Student: The target is the FeeM catalytic core domain-containing N-acyl amino acid synthase protein from Cyanophyceae, or possibly one domain of it.

Target sequence: MTISIRQVSISEELDLCHQMQVSIFHQELELFGMQIPDDYDPVSVYIQILDSNAVVGTYRIVFPNNSLGLPIEESGFDLKQFDQKKVCEMSRLVVLKEKRGKIPFNQIISSAVRVANQHNASIMLVALLPHNLPLFKRYGFSQVGPPLYDPSVKSTYTKDPSIIPMQIHI

Starting nanobody: QVQLVESGGGLVQAGDSLRLSCAASGRNVVILRSGWFRQAPGKERERVASINVDDDTTDYADSVKGRFTISRDNAKRTLYLQMNTLKPEDTAVYYCAAESVLGKTYWGQGTQVTVSS

Computed backbone of the complex, before any changes:
Amino acid sequence: MTISIRQVSISEELDLCHQMQVSIFHQELELFGMQIPDDYDPVSVYIQILDSNAVVGTYRIVFPNNSLGLPIEESGFDLKQFDQKKVCEMSRLVVLKEKRGKIPFNQIISSAVRVANQHNASIMLVALLPHNLPLFKRYGFSQVGPPLYDPSVKSTYTKDPSIIPMQIHI
Amino acid sequence: QVQLVESGGGLVQAGDSLRLSCAASGRNVVILRSGWFRQAPGKERERVASINVDDDTTDYADSVKGRFTISRDNAKRTLYLQMNTLKPEDTAVYYCAAESVLGKTYWGQGTQVTVSS
């Protein structure tokens, strides 16, 4: 297994990221309330995760600007505690089912931290379903607010739409 | 900043055990590897043990294999070194270290371990 990271720079790569989001969020997880694509694409850096040149996962990092905040705010998270020029959100991490648990998470999180650092962020946020907390806590993420309600993550498999806001310093 | 503070050092007799702790405080940053180093008077600092956060794999200096055990408790943000069967040559200031994903290494101020005959 040879893992590499690619920042998306052309529309065909972005289309594949959206197709992968549909395949996993809509088709596998039945999260039909999740808009794909959503309005955050213009303020996002998309990253592809490759195994021997095949794309096996993707995520994005969202940076707020004057018109758009961060996806976590749609669930009621208050960004006023942060300098908005210094905060970002890691969002929409998906990995193909057959590769889950096989890709070293340190490479994913290292790439996300490097992207955040390159954009002068000092804080990276993530909104997690509770079953993902142990993985992110292993790498130092800590809870930064009470659970939030996000009905877009409600499905046959995820009946409690609570998400946990977590942070890491860059 | 990330701050690291060692504790648990002291004066003991050969054959004794000690457990060192390293508490992290301040900002949480992504750490990839943590470890213990030591420096005896007049000698260069040497690596004693390390642990990778990703898979908890460990590595030890030959001089401590079988006697020392590194471990961590992520919930408490604490790194440990269990030192068994201590020898006079283990006498040193022990430092903990944490290497971030961005390449910066954070160091504690050190704790003295002295092993008498």

Where is the binding site?

Tutor: It spans the target's helical residues from Asn106 to Asn117, the stretch from Lys137 to Ser142, and Ile168 to Ile170. Numbering runs sequentially along each chain, without an antibody scheme. All structures and binding effects here are computed rather than measured, so they may be mistaken. Each mutant is compared with the best design so far, called the reference.

Student: What do D56R and V101I do in the nanobody?

Tutor: They are predicted to diminish binding greatly. In the reference, Asp56 in CDR2 forms a salt bridge with target Arg138, and Val101 in CDR3 rests against target Ser110 and Val113. The mutant has no reliable pose. Repulsion between two arginines is a plausible cause, but the larger isoleucine could also contribute.

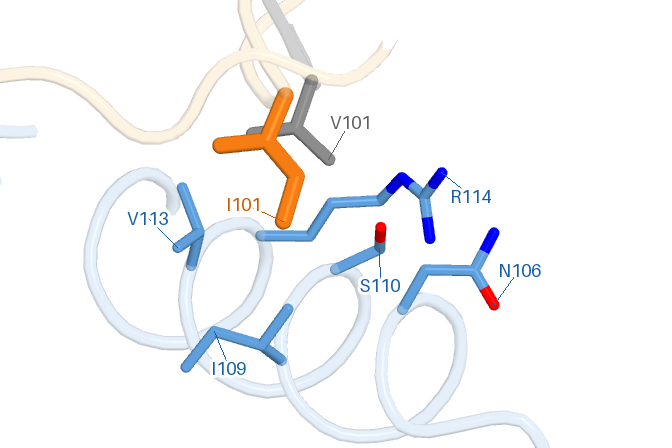
V101I is overlaid on the reference pose near target Ser110 and Val113, with the old side chain gray, the new one orange and target residues blue. Dashes in these pictures mark polar contacts in a single prediction; the text goes by what most predictions agree on, which may be fewer bonds.

Student: What about N28Q with L32Q?

Tutor: That mutant ranks far worse. Asn28 in CDR1 makes backbone hydrogen bonds with target His169, while Leu32 only grazes target Asn106 and Ser110. The mutant cannot be placed confidently. Glutamine retains the same backbone groups, so the old contacts offer no clear explanation.

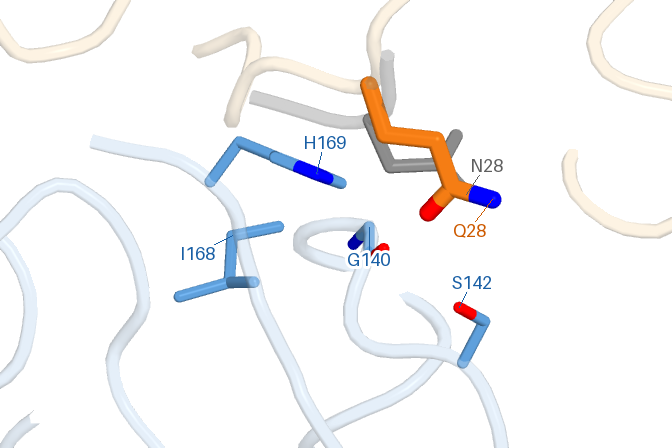
N28Q is overlaid on the reference pose beside target Ile168 and His169.

Student: And R27Q with V30I?

Tutor: Predicted binding is much weaker. The binder's Arg27 lies against target His169, and its Val30 nestles among target Ile109, Val113, Tyr139 and Ile168. No dependable pose emerges afterward. That hydrophobic patch may lack room for isoleucine's extra carbon, though the two substitutions cannot be separated.

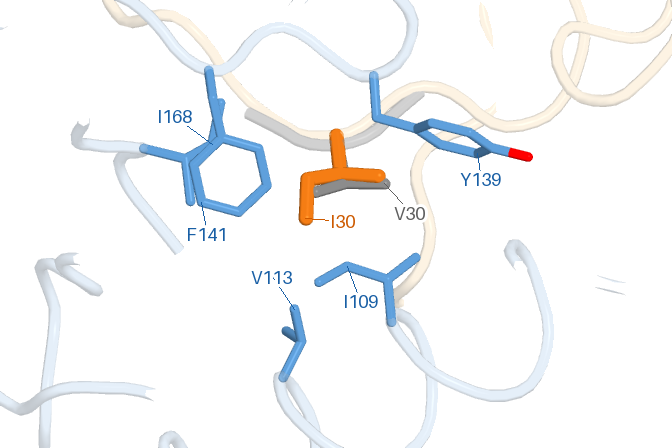
V30I is shown among target Ile109, Val113, Tyr139 and Ile168.

Student: How do R27S and V53L fare?

Tutor: The calculation strongly disfavors them, leaving the placement uncertain. Serine shortens the side chain that meets target His169. Val53 in CDR2 sits against target Arg138 and Tyr139, with its backbone hydrogen-bonded to that arginine. A longer leucine might push this backbone out of reach.

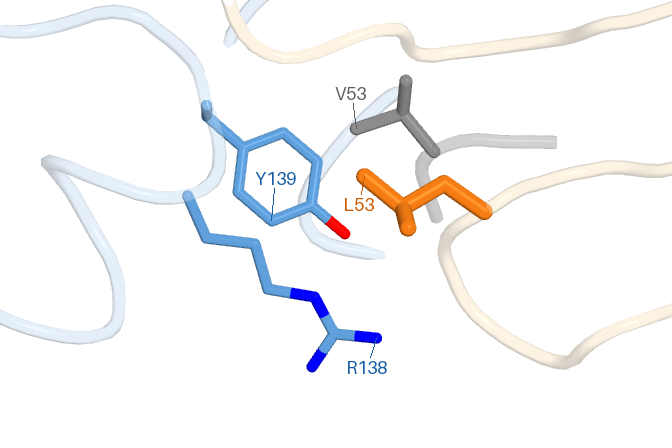
V53L is shown beside target Arg138 and Tyr139.

Student: What happens with N28S and L32I?

Tutor: This pair ranks far below the reference. The binder's backbone bonds to target His169 and light contact with target Asn106 and Ser110 give way to an unresolved pose. Isoleucine branches closer to the backbone than leucine and might reshape CDR1, but neither substitution can be blamed individually.

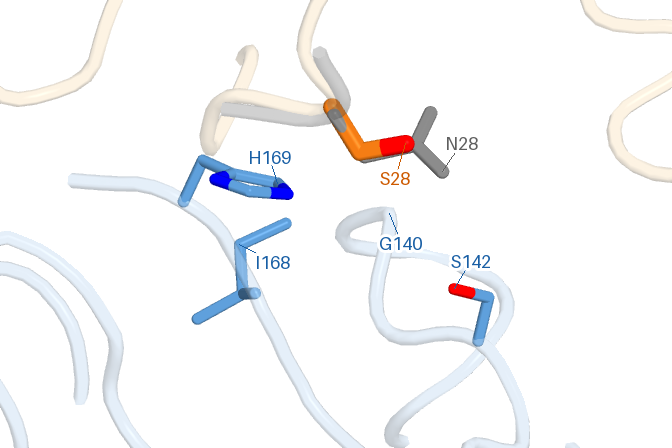
N28S is shown near target Ser142 and His169.

Student: And V29L with V53E?

Tutor: They are predicted to diminish binding sharply, and no new contacts can be trusted. The binder's Val29 touches target His169, and its Val53 offers a compact nonpolar surface to target Arg138 and Tyr139. Glutamate could in principle pair with arginine, but partly burying its charge may cost more than it returns.

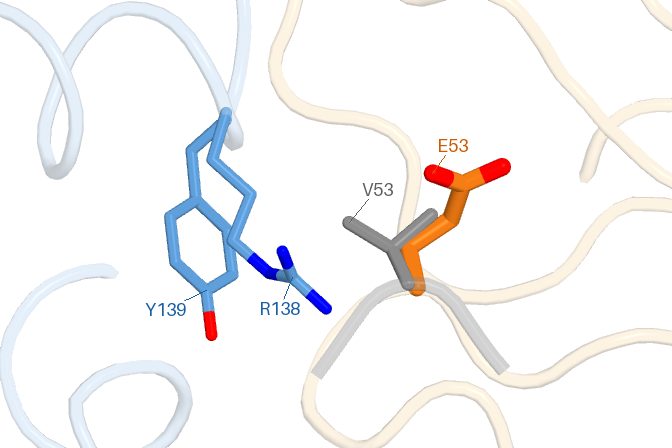
V53E is overlaid on the reference pose beside target Arg138 and Tyr139.

Student: What comes of N28R with L102V?

Tutor: Predicted binding is far weaker, with no settled pose. Leu102 in CDR3 reaches target Val113, Arg114, Asn117 and Ile170, and valine may be too short to cover that surface. Arginine also brings bulk and charge where the binder's Asn28 bonds to target His169.

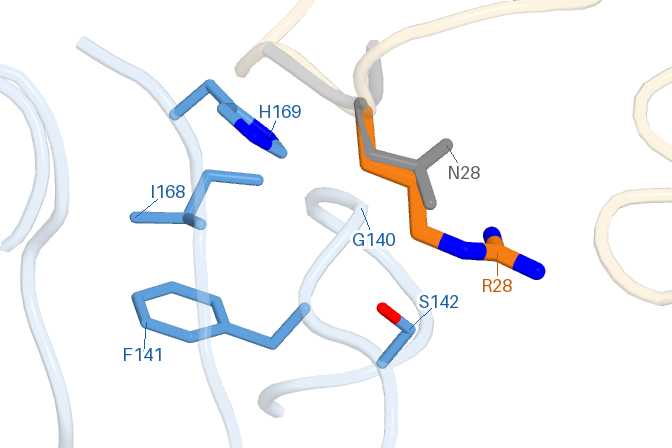
N28R is overlaid on the reference pose near target Ser142 and His169.

Student: How about I31V with L102F?

Tutor: The mutant ranks much worse, and its contacts are uncertain. The binder's Ile31 only brushes target Tyr139, whereas its Leu102 is well seated around target Val113 and Arg114. A rigid aromatic ring may fit poorly there, although this pair does not isolate that effect.

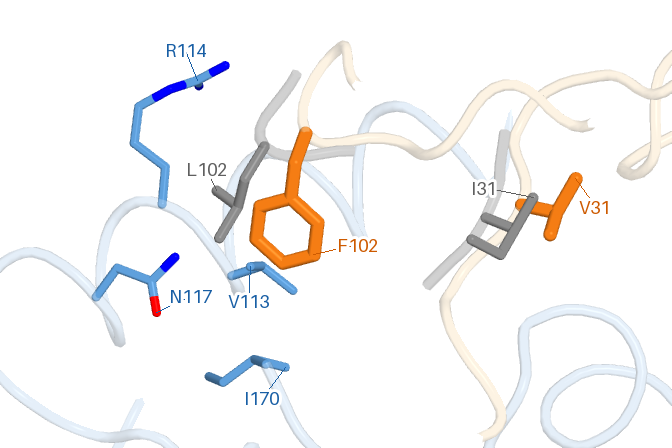
L102F and I31V are shown with target Val113, Arg114, Asn117 and Ile170.

Student: What do R27Q and V29P do?

Tutor: They are heavily disfavored by the calculation. Both original side chains lean on target His169, and the mutant finds no convincing placement. Proline restricts the backbone and removes its amide hydrogen, which could disturb the neighboring bonds made by the binder's Asn28.

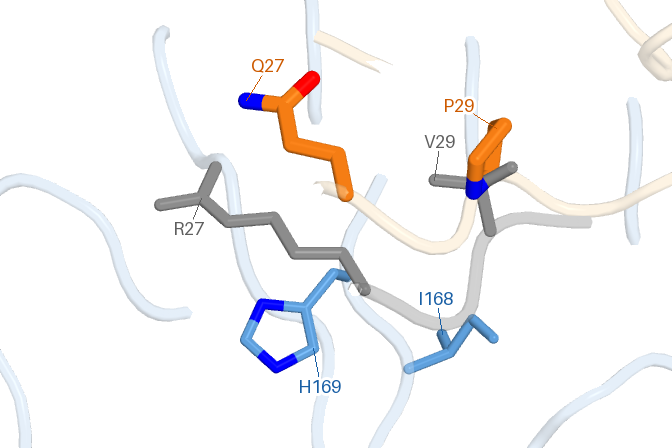
V29P and R27Q are shown near target Ile168 and His169.

Student: And S100N with G103K?

Tutor: Predicted binding is much weaker, again without a reliable pose. Neither original CDR3 residue touches the target consistently, so contacts do not explain this. Perhaps the loop needs glycine's flexibility to present its Val101 and Leu102.

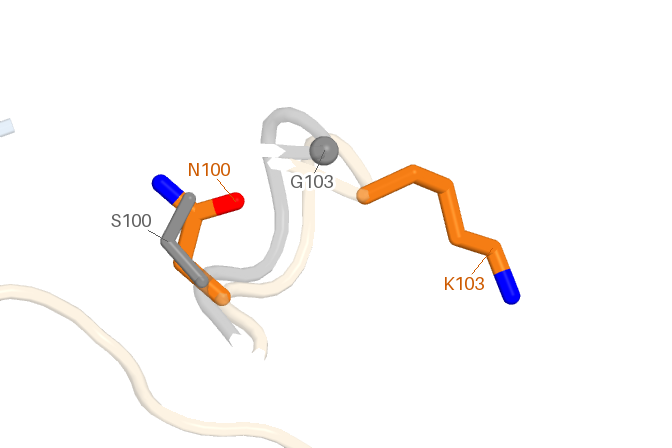
S100N and G103K are shown with no target residue near enough to draw.

Student: What about I31T with D55V?

Tutor: They are predicted to boost binding, and both carry forward into a new reference. The binder's Ile31 and Asp55 only skim target Tyr139 and Arg138, respectively, and neither replacement makes a steady contact. However, the pose shifts. The binder's Arg27 gains a hydrogen bond to target Asn117, while it and Val29 stop resting on target His169. The binder's Asn28 trades its backbone-to-backbone bond with that histidine for another hydrogen bond to the histidine's backbone, and settles against it. The benefit seems indirect and cannot be assigned to either substitution.

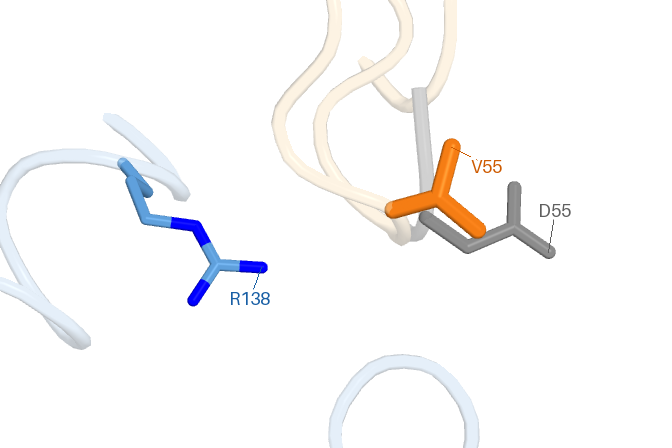
D55V is shown beside target Arg138.

Student: From that reference, what do R27Q and L102A do?

Tutor: The mutant ranks far worse and cannot be positioned reliably. The binder's Arg27 hydrogen-bonds to target Asn117 and the backbone of target Ile170, while its Leu102 covers target Ser110, Val113 and Arg114. Glutamine has less reach and alanine much less nonpolar surface, so both sets of contacts may suffer.

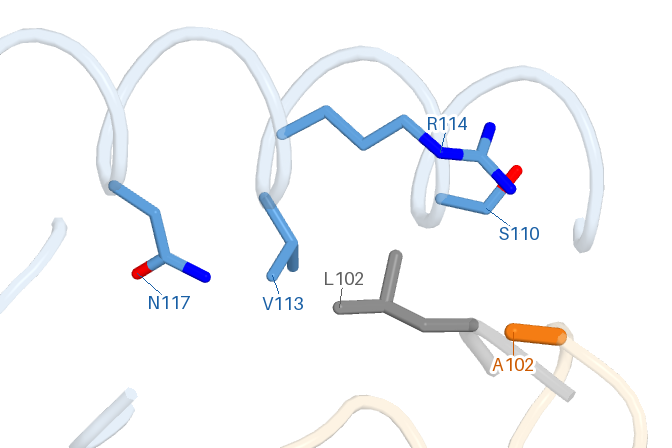
L102A is overlaid on the reference pose near target Ser110, Val113 and Arg114.

Student: And V53P with D54E?

Tutor: The calculation strongly disfavors the pair, giving no trustworthy pose. The binder's Val53 holds target Arg138 through a backbone hydrogen bond, and its Asp54 hydrogen-bonds to target Asn106 and Tyr139. Proline might distort this stretch of CDR2, and glutamate's own effect cannot be read from the pair.

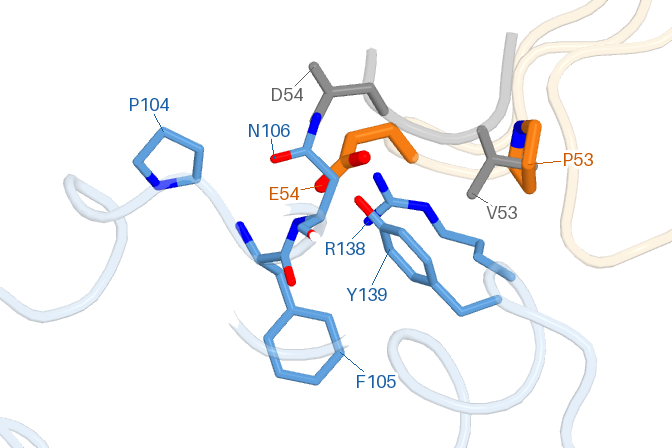
V53P and D54E are overlaid on the reference pose near target Asn106, Arg138 and Tyr139.

Student: How do D54W and V55A fare?

Tutor: They are predicted to diminish binding greatly, with the new contacts unresolved. The binder's Val55 has no lasting target contact to lose. Tryptophan, however, replaces a small carboxylate beside target Asn106 and Tyr139 with a large ring system, which may crowd this polar spot.

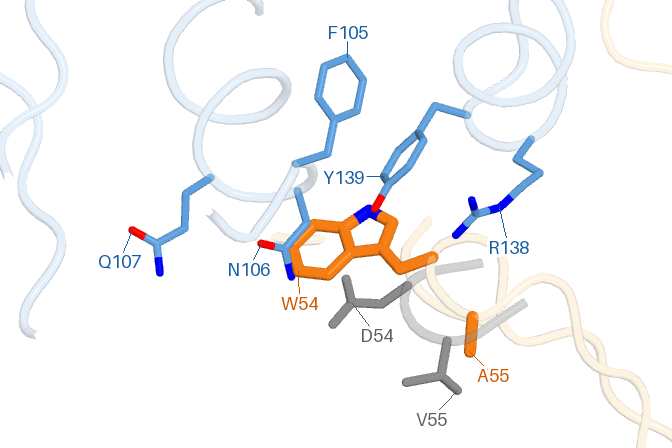
D54W and V55A are overlaid on the reference pose near target Asn106, Arg138 and Tyr139.

Student: What about N28S with D54E?

Tutor: Predicted binding is stronger, and this mutant becomes the reference. The binder's Ser28 still lies against target His169 but lacks asparagine's hydrogen bond. Its Glu54 gives up aspartate's bonds to target Asn106 and Tyr139 and makes a backbone hydrogen bond to target Arg138. Its Arg27 also loses the bond to target Asn117, so the contacts do not readily explain the gain. Both substitutions appear in earlier disfavored pairs, suggesting that the accompanying changes matter.

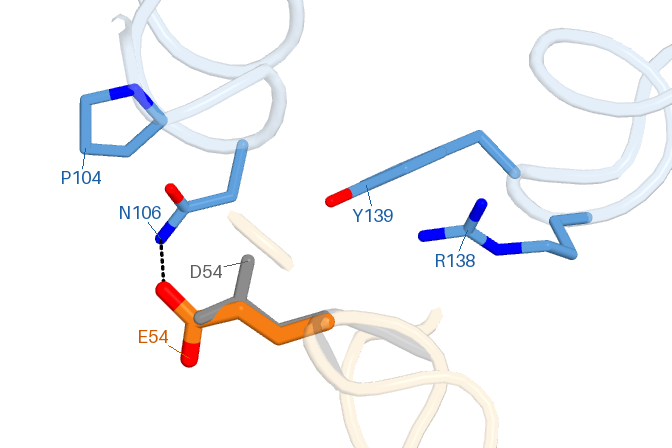
D54E is shown with target Pro104, Asn106, Arg138 and Tyr139.

Student: What happens with E54P and L102R?

Tutor: That mutant ranks much worse and has no dependable placement. Proline could disrupt the backbone bond from the binder's Glu54 to target Arg138. In CDR3, arginine puts a positive charge where leucine meets target Val113 and Arg114, probably a poor match for a nonpolar group and another cation.

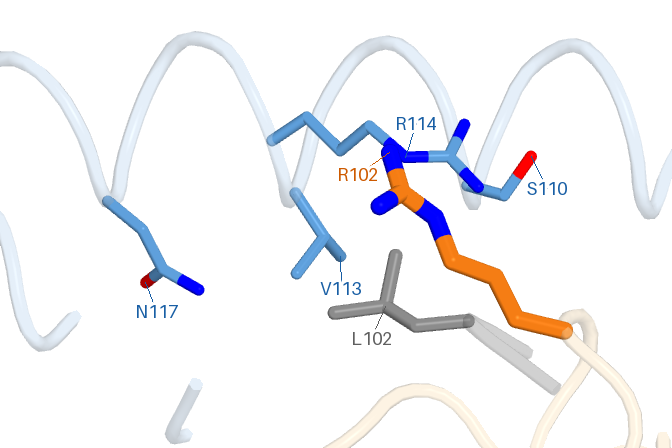
L102R is overlaid on the reference pose near target Val113 and Arg114.

Student: And E54L with L102A?

Tutor: Predicted binding is far weaker, and the pose is uncertain. Leucine removes the negative charge near target Arg138, while alanine removes most of the side chain covering target Ser110, Val113 and Arg114. Every mutant replacing the binder's Leu102 is disfavored, which suggests it matters, though each carries a second substitution.

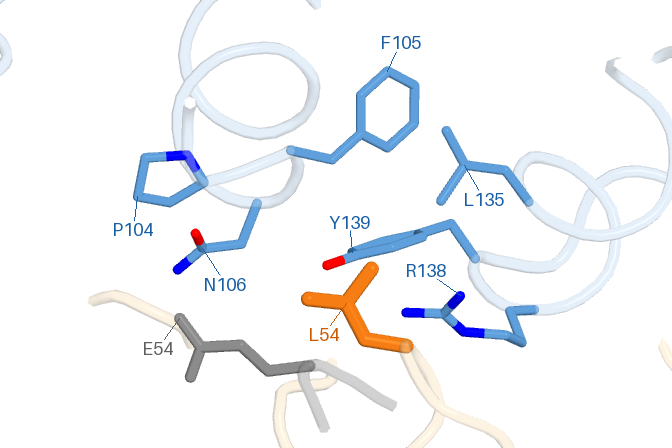
E54L is overlaid on the reference pose near target Asn106, Arg138 and Tyr139.

Student: What do T31I and E54D do?

Tutor: These reversions are strongly disfavored by the calculation. Binder position 31 makes no steady contact either way. The binder's Asp54 regains hydrogen bonds to target Asn106 and Tyr139 and keeps the backbone bond to target Arg138. Elsewhere, its Val30 loses target Ile170, and its framework Asn74 loses both packing and a hydrogen bond with target Phe141. Local gains may therefore come at the expense of the wider fit.

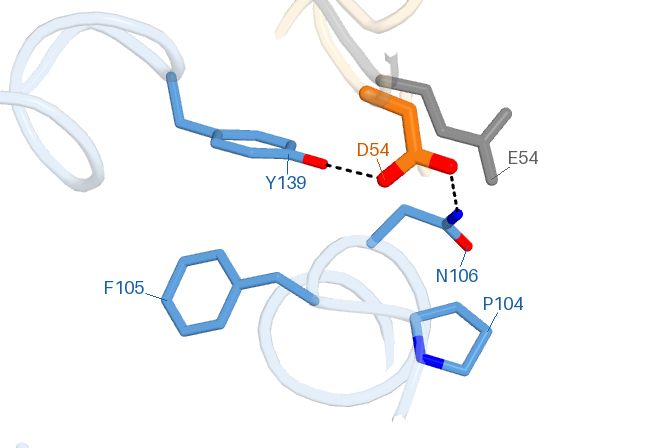
E54D is shown near target Asn106 and Tyr139.

Student: Which design ranks best overall?

Tutor: The one carrying N28S, I31T, D54E and D55V. It ranks far better than the start, with moderate confidence in its predicted interface.

Final nanobody: QVQLVESGGGLVQAGDSLRLSCAASGRSVVTLRSGWFRQAPGKERERVASINVEVDTTDYADSVKGRFTISRDNAKRTLYLQMNTLKPEDTAVYYCAAESVLGKTYWGQGTQVTVSS

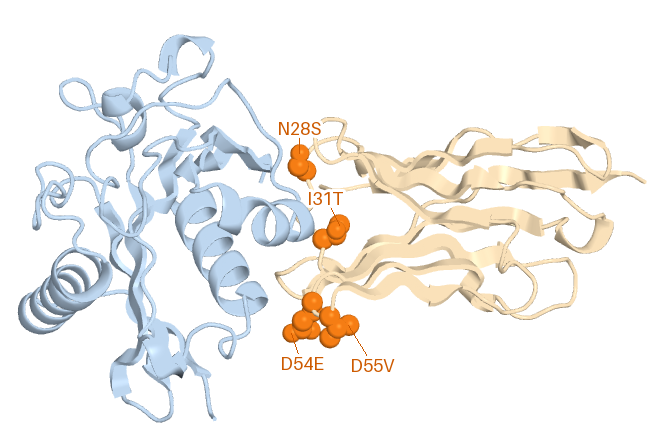
The whole final complex shows the target in pale blue and the binder in pale orange, with side chains that differ from the start as orange spheres.

Student: What does this target want from a binder?

Tutor: The predictions favor keeping modest aliphatic side chains at the main packing sites: binder Val30 against target Ile168 and Ile170, Val53 against target Arg138 and Tyr139, and Val101 and Leu102 along the target helix from Ile109 to Arg114.

Target Arg138 is the polar hub, engaging the binder's backbone at 53 and 54, its Asp56 through a salt bridge, and its framework Arg72. Nearby, binder Asn74 bonds to the backbone of target Lys137 and Phe141, while binder Ser28 and Arg77 meet target His169. Within the binder, Thr31 with Val55, followed by Ser28 with Glu54, are favored as combinations.

The predictions disfavor mutants with positive charge at binder positions 56 or 102, proline at 29, 53 or 54, larger side chains at 30 or 53, hydrophobic bulk at 54, or a smaller or aromatic residue at 102. Because all substitutions come in pairs, each of these single-position preferences remains an inference.